# Reading a nanobody's interface with an exonuclease domain-containing protein

The surface covered by the starting nanobody spans the face of one helix, a short hydrophobic patch and a stretch where another helix gives way to a loop. It belongs to an exonuclease domain-containing protein from Alphaproteobacteria.

Target sequence: MPHIYIVTDCEFDGPIPGAHSMLSFASVAVSETGQILGEFEAVLQPLEGAGRDPVTTAFWQAHPQAFAAATEKPDAAAEVLTRFVAWVKAFKAEPIFAAHPVALDGPWLDYYLKRFTGRPLLEGPWIADRLFRHPPLCILSLVAGATGRSPWECDIAHYPREWLGNIEHTHRAIDDARGYANLLHFFLTRREPGGGYRPLLS

Starting binder: QVQLQESGGGLVQAGGSLRLSCVASGRSISDDPMVWFRQAPGKERKFVAAIVEDVTVFAESVKGRFTISRDNAKNTVHLQMNSLKPEDTAVYYCHSFKYNMLFDYWGKGTQVTVSS

The two are predicted to dock like this:
């Protein structure tokens, strides 16, 4: 069965899943050869009883168009995550969760998948009903390995625009997910037989 | 790589003022959130104020008394603290992070002591 990468970006109103809410997320499905196969985008109602972080609030006030996109016409989280599970399964492929970094977006999606569908992302293999049966791919770590950059130098603001497909990082989940999908495609198409990468400079 | 250095702490009487500075080195922080936290002895660190681009936000306990500003040319953030109270006594920490990364920077802190 072919593998696909589900490249995901989350937007949230604070740093702690459950204490704060995921406002929106988007995913781009990418084939093993780097072809974009589909997109998913959703805006979610805040969790009942969750709070908002003041620094995150200031960030959204500084980016009002991105905030509007992240909060406009929200759906119930259970409905969104149910649709997301169906969307991933419809590709009839082995999905691999991917994000930049996985350590940020992974815990958010895992919290919501567990809470609203019972399908953990990040729990051990003995949980029978996982949507993602393969280890997640951290795109930040992939870039570090492929370029020799240190992980703390793998900041999207400092990548060449061409690595992101010349898509601007707007803090909208779908735009940012597209950028990270292009980043993954860029490095997948440069992978050499035997585990190396083609040179990045021409 | 980024290092944050606070200065401007000290002893001041209630009702007085202090101006804290946080200087960053290693890279420009002009696009990063800059945050002040404080920690009283035996307490958790608590949010005080932040500046994100030109937007400022304050804890309720300091609103109207404290202001925050950024000097991008000097890679510096300032916290102006007016009408100081004994409960403002704490170590004040400068903090910055990259929003799309789990990576942040803390200064070593500067002591502010407000005598009654």
């Amino acid at each position: 069965m072919p593998h696909i990468y589900i490249v995901t970006d989350c937007e949230f109103d604070g740093p702690i899943p459950g204490a704060h809410s995921m406002l929106s997320f988007a995913s781009v499905a990418v084939s093993e050869t780097g072809q974009i196969l589909g997109e998913f985008e959703a805006v979610l109602q805040p969790l009942e009883g969750a709070g908002r972080d003041p620094v995150t609030t200031a960030f959204w006030q500084a980016h009002p168009q991105a905030f509007a996109a992240a909060t406009e016409k929200p759906d119930a989280a259970a409905e969104v995550l149910t649709r997301f599970v169906a969307w991933v399964k419809a590709f009839k492929a082995e999905p691999i969760f991917a994000a930049h970094p996985v350590a940020l977006d992974g815990p958010w999606l895992d919290y919501y998948l567990k809470r609203f569908t019972g399908r953990p992302l990040l729990e051990g293999p003995w949980i029978a009903d996982r949507l993602f049966r393969h280890p997640p791919l951290c795109i930040l770590s992939l870039v570090a390995g492929a370029t020799g950059r240190s992980p703390w130098e793998c900041d999207i603001a400092h990548y060449p625009r061409e690595w992101l497909g010349n898509i601007e990082h707007t803090h909208r989940a779908i735009d940012d997910a597209r950028g990270y999908a292009n980043l993954l495609h860029f490095f997948l198409t440069r992978r050499e037989p035997g585990g190396g990468y083609r040179p990045l400079l021409s | 790589q980024v290092q944050l250095q606070e200065s401007g702490g000290g002893l001041v009487q209630a009702g007085g003022s202090l101006r804290l500075s946080c200087v960053a080195s290693g890279r420009s922080i002009s696009d990063d959130p800059m945050v002040w936290f404080r920690q009283a002895p035996g307490k958790e660190r608590k949010f005080v104020a932040a500046i994100v681009e030109d937007v400022t936000v304050f804890a309720e306990s300091v609103k109207g008394r404290f202001t925050i500003s950024r000097d991008n040319a000097k890679n510096t953030v300032h916290l102006q603290m007016n009408s100081l109270k004994p409960e403002d006594t704490a170590v004040y920490y400068c903090h910055s992070f990259k929003y799309n990364m789990l990576f942040d920077y803390w200064g070593k802190g500067t002591q502010v002591t407000v005598s009654s």

All structures and outcomes here come from a computer model, so they are plausible forecasts that no experiment has checked. Numbering is sequential along each chain, not an antibody scheme.

At first, the binder's CDR2 lies along the target helix around Ala58, while CDR3 reaches target Phe59, Ala103, Leu104, Trp152, Cys154 and Asp155. Every edit is to the binder, and each variant is compared with the reference, the best design so far.

## Proline in place of Arg27, threonine in place of Val55, serine in place of Tyr99

Q: Can this variant out-bind the reference?

A: No, it is predicted to fall far short. Originally, binder Val55 rests against target Ala58, Gln61 and Ala62, Tyr99 meets target Thr56 and Phe59, and Arg27 in CDR1 has no regular partner. The variant cannot be placed reliably on the target, so its contacts offer no explanation.

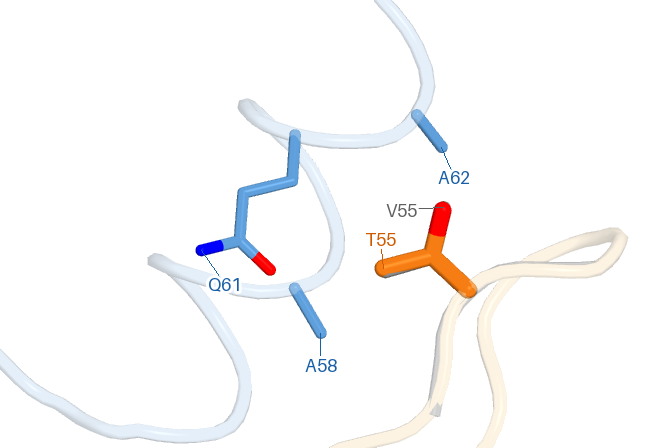
Threonine in place of Val55 near target Ala58, Gln61 and Ala62, with the old side chain gray, the new one orange and target residues blue. Here and below, any dashes link polar atoms that lie close in one sampled model; the discussion ignores those that don't recur across predictions.

## Leucine in place of Val57

Q: Does leucine at this CDR2 position weaken binding?

A: Yes, in the model it does. Both side chains touch target Pro54 and Ala58, so the contacts leave the decline unexplained. Perhaps the longer leucine fits less comfortably against the helix.

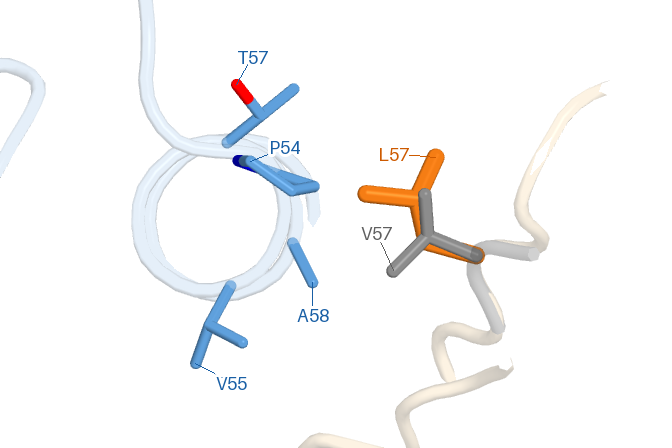
Leucine in place of Val57, with target Pro54, Val55, Thr57 and Ala58.

## Leucine in place of Ile29, arginine in place of Tyr99, lysine in place of Asn100

Q: If you tried these edits, what would you anticipate for binding?

A: A predicted improvement, and this becomes the reference. Arg99 gives up tyrosine's contact with target Thr56, keeps Phe59 and forms a salt bridge with Glu11. Where Asn100 only grazed the target, Lys100 pairs with target Asp9 and Glu11, hydrogen-bonds to the Cys10 backbone and lies against Phe12 and Leu104.

Long, positively charged side chains plausibly suit this acidic strand, although this variant alone cannot divide the credit. Neither residue at binder position 29 makes lasting contact.

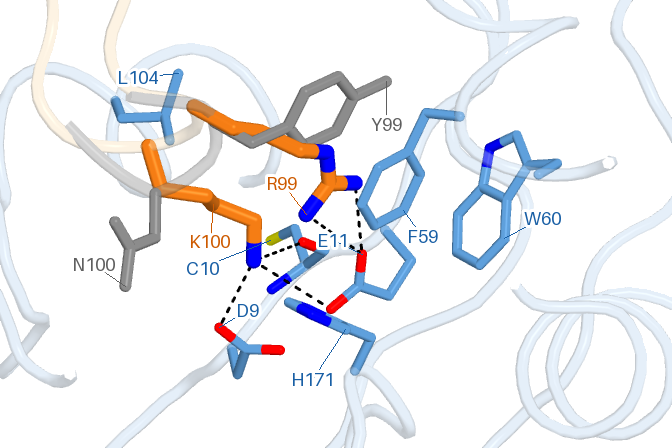
Lysine in place of Asn100 and arginine in place of Tyr99, with target residues including Asp9, Cys10, Glu11 and Phe59.

## Valine in place of Phe103

Q: Does valine at this CDR3 position make the association less stable?

A: No, the computed association becomes more stable, and the edit joins the reference. Both residues sit against target Trp152, so the contacts do not reveal why. A compact side chain may simply fit more easily beside that large ring.

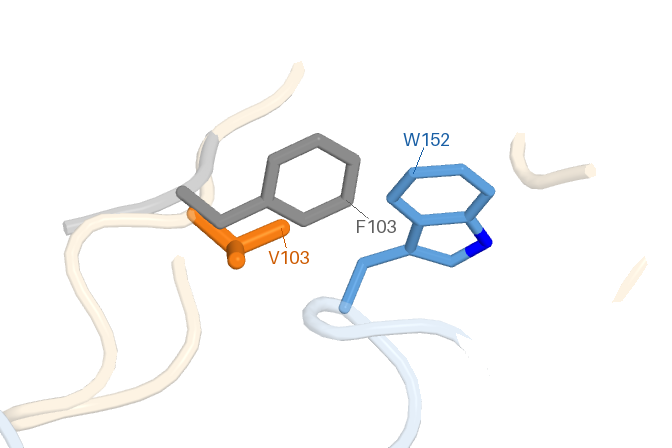
Valine in place of Phe103, beside target Trp152.

## Leucine in place of Glu53, methionine in place of Arg99, tryptophan in place of Leu102

Q: Weaker or stronger: the binder with these edits?

A: Weaker, by prediction. Leu53 keeps target Ala62 but cannot hydrogen-bond to His63. Met99 keeps target Phe59 but has no charge for Glu11. Trp102 retains target Ala103 and trades Leu104 for Pro101. New contacts, from binder Arg27 to target His158 and binder Val52 to target Ala62, apparently fail to compensate.

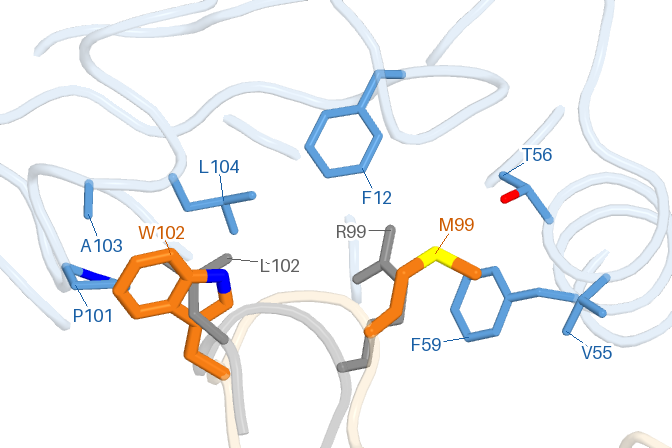
Methionine in place of Arg99 and tryptophan in place of Leu102, with target residues including Phe59, Pro101, Ala103 and Leu104.

## Arginine in place of Glu53, valine in place of Phe97, phenylalanine in place of Lys100

Q: In deciding what to keep, should we expect this variant to bind worse than the reference?

A: Yes, far worse in the model. Phe100 touches target Phe12, Thr56 and Phe59 but forfeits lysine's salt bridges and hydrogen bond. Val97 no longer reaches target Val55, and Arg53 hydrogen-bonds to the target Ala62 backbone instead of His63. The binder also shifts, with Leu102 leaving target Ala103 and Leu104, so no single edit can be blamed.

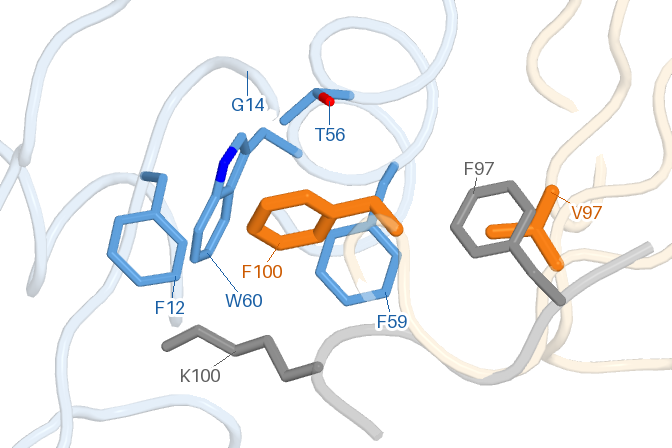
Phenylalanine in place of Lys100 and valine in place of Phe97, with the old binder overlaid on the new pose near target Phe12, Thr56 and Phe59.

## Tyrosine in place of Arg99, serine in place of Met101, glutamate in place of Asp104

Q: Can this combination bind more tightly than the reference?

A: No, its predicted binding is much weaker. Tyr99 holds target Phe59 without the Glu11 salt bridge. Little Ser101 loses methionine's contacts with target Trp152, Cys154 and Asp155. Binder position 104 has no consistent partner either way, so the other two edits are the likelier causes.

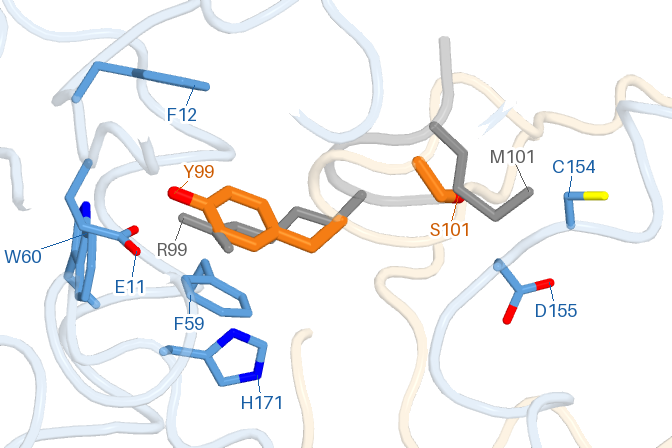
Tyrosine in place of Arg99 and serine in place of Met101, with target residues including Glu11, Phe59, Cys154 and Asp155.

## Glutamate in place of Pro33, threonine in place of Lys100, tyrosine in place of Leu102

Q: Do these edits weaken binding?

A: Yes, the model predicts a large loss. Thr100 abandons the acidic strand for target Asp155 and Ile156. Glu33 meets target Phe59, where proline only brushed target Val55, and Tyr102 trades target Ala103 for Phe12. Binder Phe97 and Val103 also lose their partners and Arg99 its salt bridge, suggesting disruption across CDR3.

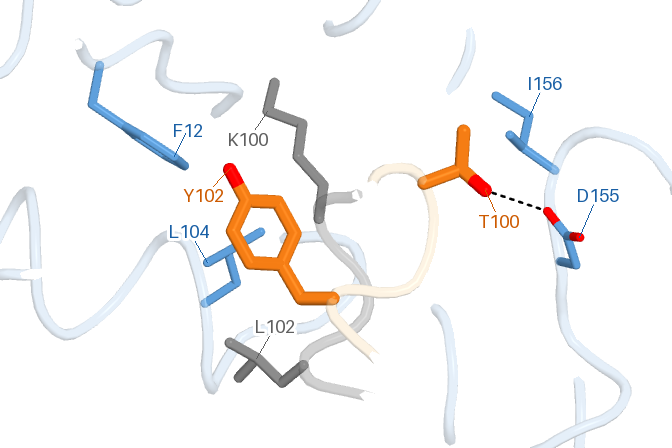
Threonine in place of Lys100 and tyrosine in place of Leu102, with the old binder overlaid on the new pose near target Phe12, Leu104, Asp155 and Ile156.

## Glycine in place of Glu53

Q: What would you anticipate from glycine at this CDR2 position?

A: A decline in predicted binding. Glutamate lies against target Ala62 and hydrogen-bonds to His63, while glycine, lacking a side chain, does neither. It may also loosen the loop.

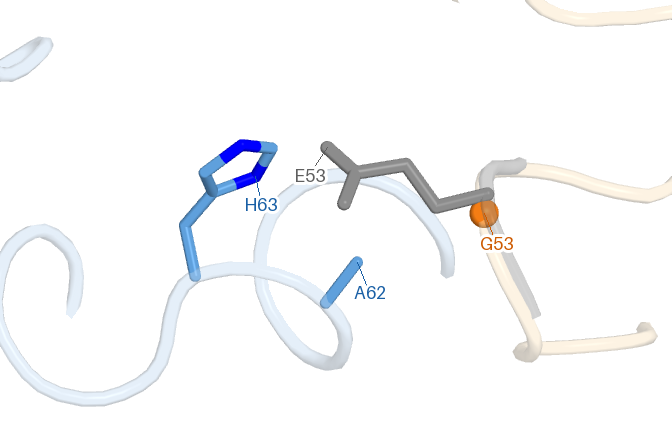
Glycine in place of Glu53, near target Ala62 and His63.

## Tyrosine in place of Arg99

Q: Does restoring tyrosine, on its own, make the association less stable?

A: Yes, the modelled association is less stable. Either residue can lean on target Phe59, but only arginine forms the salt bridge with Glu11. With the edit isolated, that charge pairing is the likely difference.

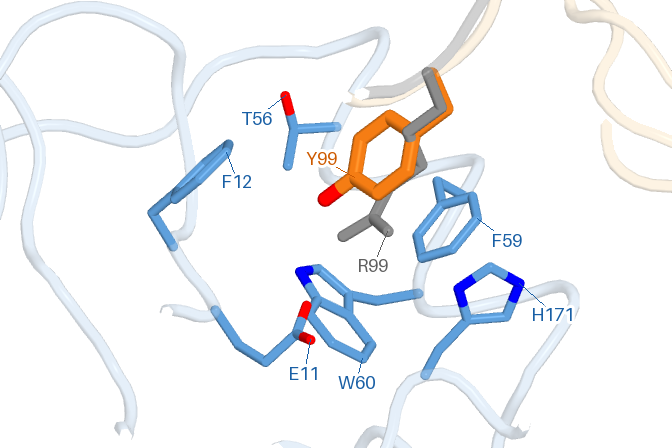
Tyrosine in place of Arg99, with target residues including Glu11 and Phe59.

## Methionine in place of Arg27, threonine in place of Val55, valine in place of Phe97

Q: Weaker or stronger: the binder carrying this set?

A: Much weaker, as computed. The more polar Thr55 keeps target Gln61 and Ala62 but loses Ala58. Val97 falls short of target Val55, and Met27 drops arginine's faint contact with target Trp152 and Glu153. Although binder Pro33 and Val52 gain contacts, Glu53 lets go of target Ala62 and His63. The grip on the helix probably suffers overall.

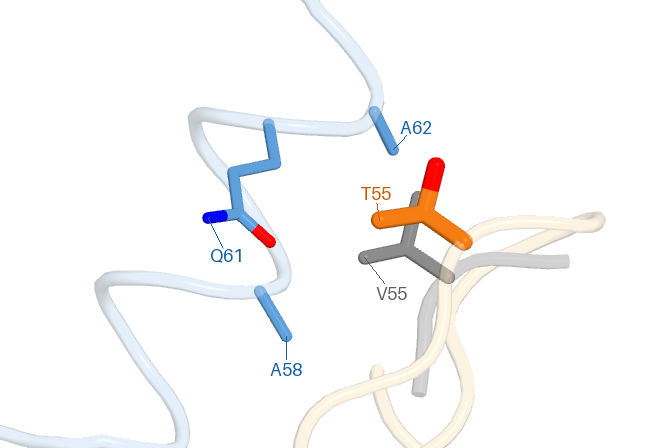
Threonine in place of Val55, with target Ala58, Gln61 and Ala62.

## Proline in place of Arg27, alanine in place of Val57, phenylalanine in place of Met101

Q: Should this variant bind worse than the design we are keeping?

A: Yes, worse is the prediction. Ala57 scarcely reaches target Pro54 and Ala58, and Pro27 has no stable contact. Phe101 keeps target Asp155 but exchanges Trp152 and Cys154 for His100 and Ile156. Binder Glu53 also loses its hydrogen bond, leaving several possible causes.

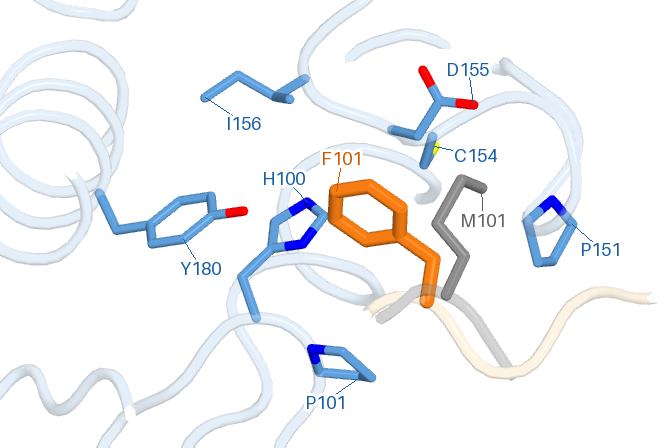
Phenylalanine in place of Met101, with target residues including His100, Cys154, Asp155 and Ile156.

## Asparagine in place of Lys100

Q: Can the variant with asparagine restored out-bind the reference?

A: No, it is expected to fall short. Shorter and uncharged, asparagine only skims the target, losing the salt bridges to Asp9 and Glu11 and the hydrogen bond to Cys10. Binder Met101 picks up target Glu153, seemingly a poor substitute. This single edit supports a contribution from lysine itself.

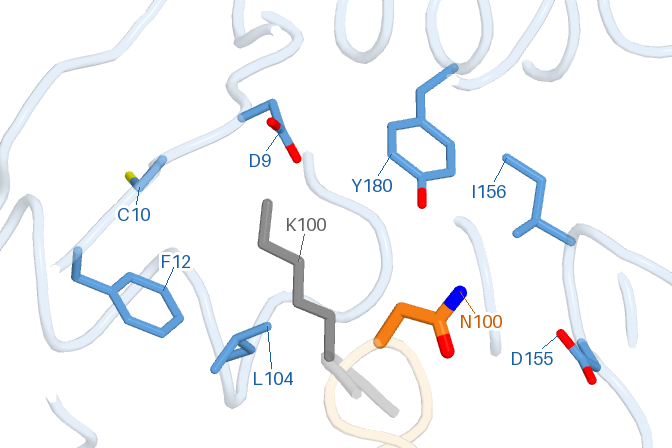
Asparagine in place of Lys100, with target residues including Asp9, Cys10, Phe12 and Leu104.

## Serine in place of Met101

Q: Does serine alone weaken binding?

A: Yes, the model says it does. Methionine's flexible chain spreads across target Trp152, Cys154 and Asp155. Serine holds none of them and is probably too small to cover this patch.

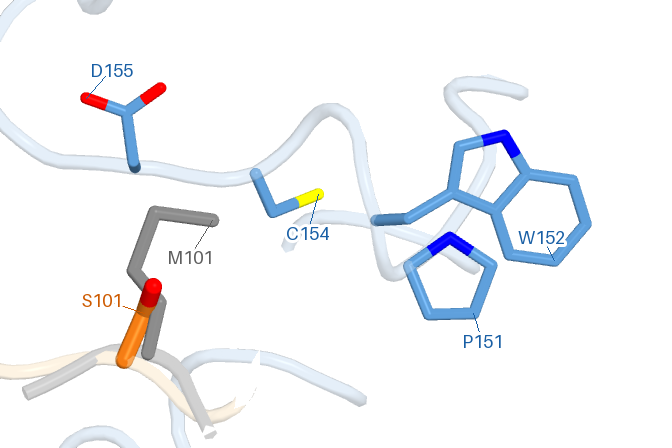
Serine in place of Met101, with target Pro151, Trp152, Cys154 and Asp155.

## Serine in place of Lys100, serine in place of Met101, isoleucine in place of Leu102

Q: What would you anticipate from these neighboring edits?

A: A steep predicted decline. Both serines make only glancing contacts, giving up lysine's salt bridges and methionine's packing. Ile102 keeps target Leu104 but loses Ala103. Thinning adjacent CDR3 contacts together plausibly accounts for the size of the drop.

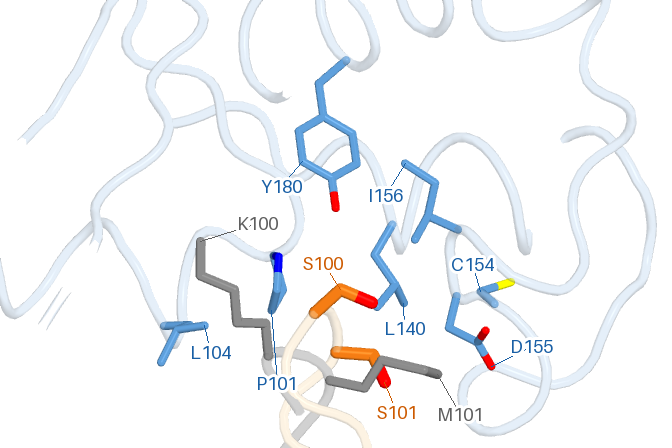
Serine in place of both Lys100 and Met101, with target residues including Pro101, Leu104, Cys154 and Asp155.

## Alanine in place of Val55

Q: Does alanine at this CDR2 position make the association less stable?

A: Yes, computed stability falls. Alanine still touches target Gln61 and Ala62 but misses Ala58, and binder Lys100 loses contact with target Phe12. Valine's nonpolar branches appear to fill the space against the helix better.

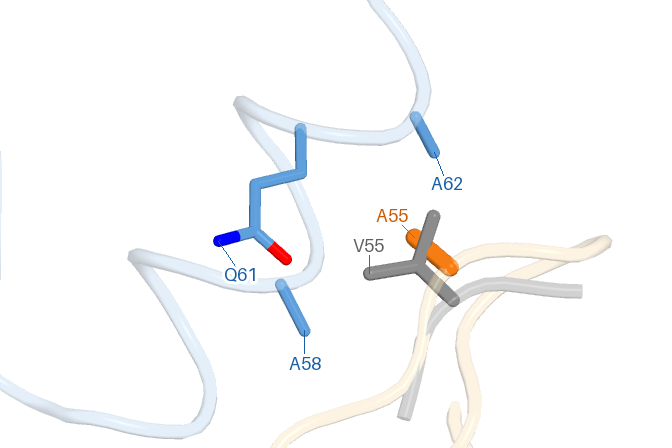
Alanine in place of Val55, with target Ala58, Gln61 and Ala62.

## The overall best design

The best design carries leucine in place of Ile29, arginine in place of Tyr99, lysine in place of Asn100 and valine in place of Phe103. It is predicted to bind far better than the start, with a confidently modelled interface.

Final binder: QVQLQESGGGLVQAGGSLRLSCVASGRSLSDDPMVWFRQAPGKERKFVAAIVEDVTVFAESVKGRFTISRDNAKNTVHLQMNSLKPEDTAVYYCHSFKRKMLVDYWGKGTQVTVSS

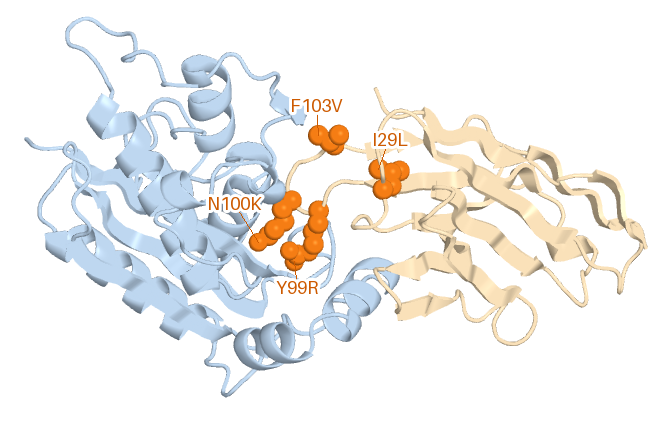
The final complex, with the target pale blue, the binder pale orange and side chains that differ from the start as orange spheres.

## What this target wants from a binder

The predictions favor long, positive side chains facing the target's acidic strand: Arg99 for Glu11, and Lys100 for Asp9 and Glu11. Beside them, they favor Met101 across target Trp152, Cys154 and Asp155, and valine over phenylalanine at binder position 103.

Along the target helix, they favor compact valines at binder positions 55 and 57, with Glu53 hydrogen-bonding to target His63. Binder Phe97 on target Val55 and Leu102 on target Ala103 and Leu104 also look worth keeping, though neither is edited alone. Leu29 has no demonstrated role.

The predictions argue against removing the charge at binder positions 99 or 100, shrinking the side chains at 53, 55 or 101, and lengthening the one at 57.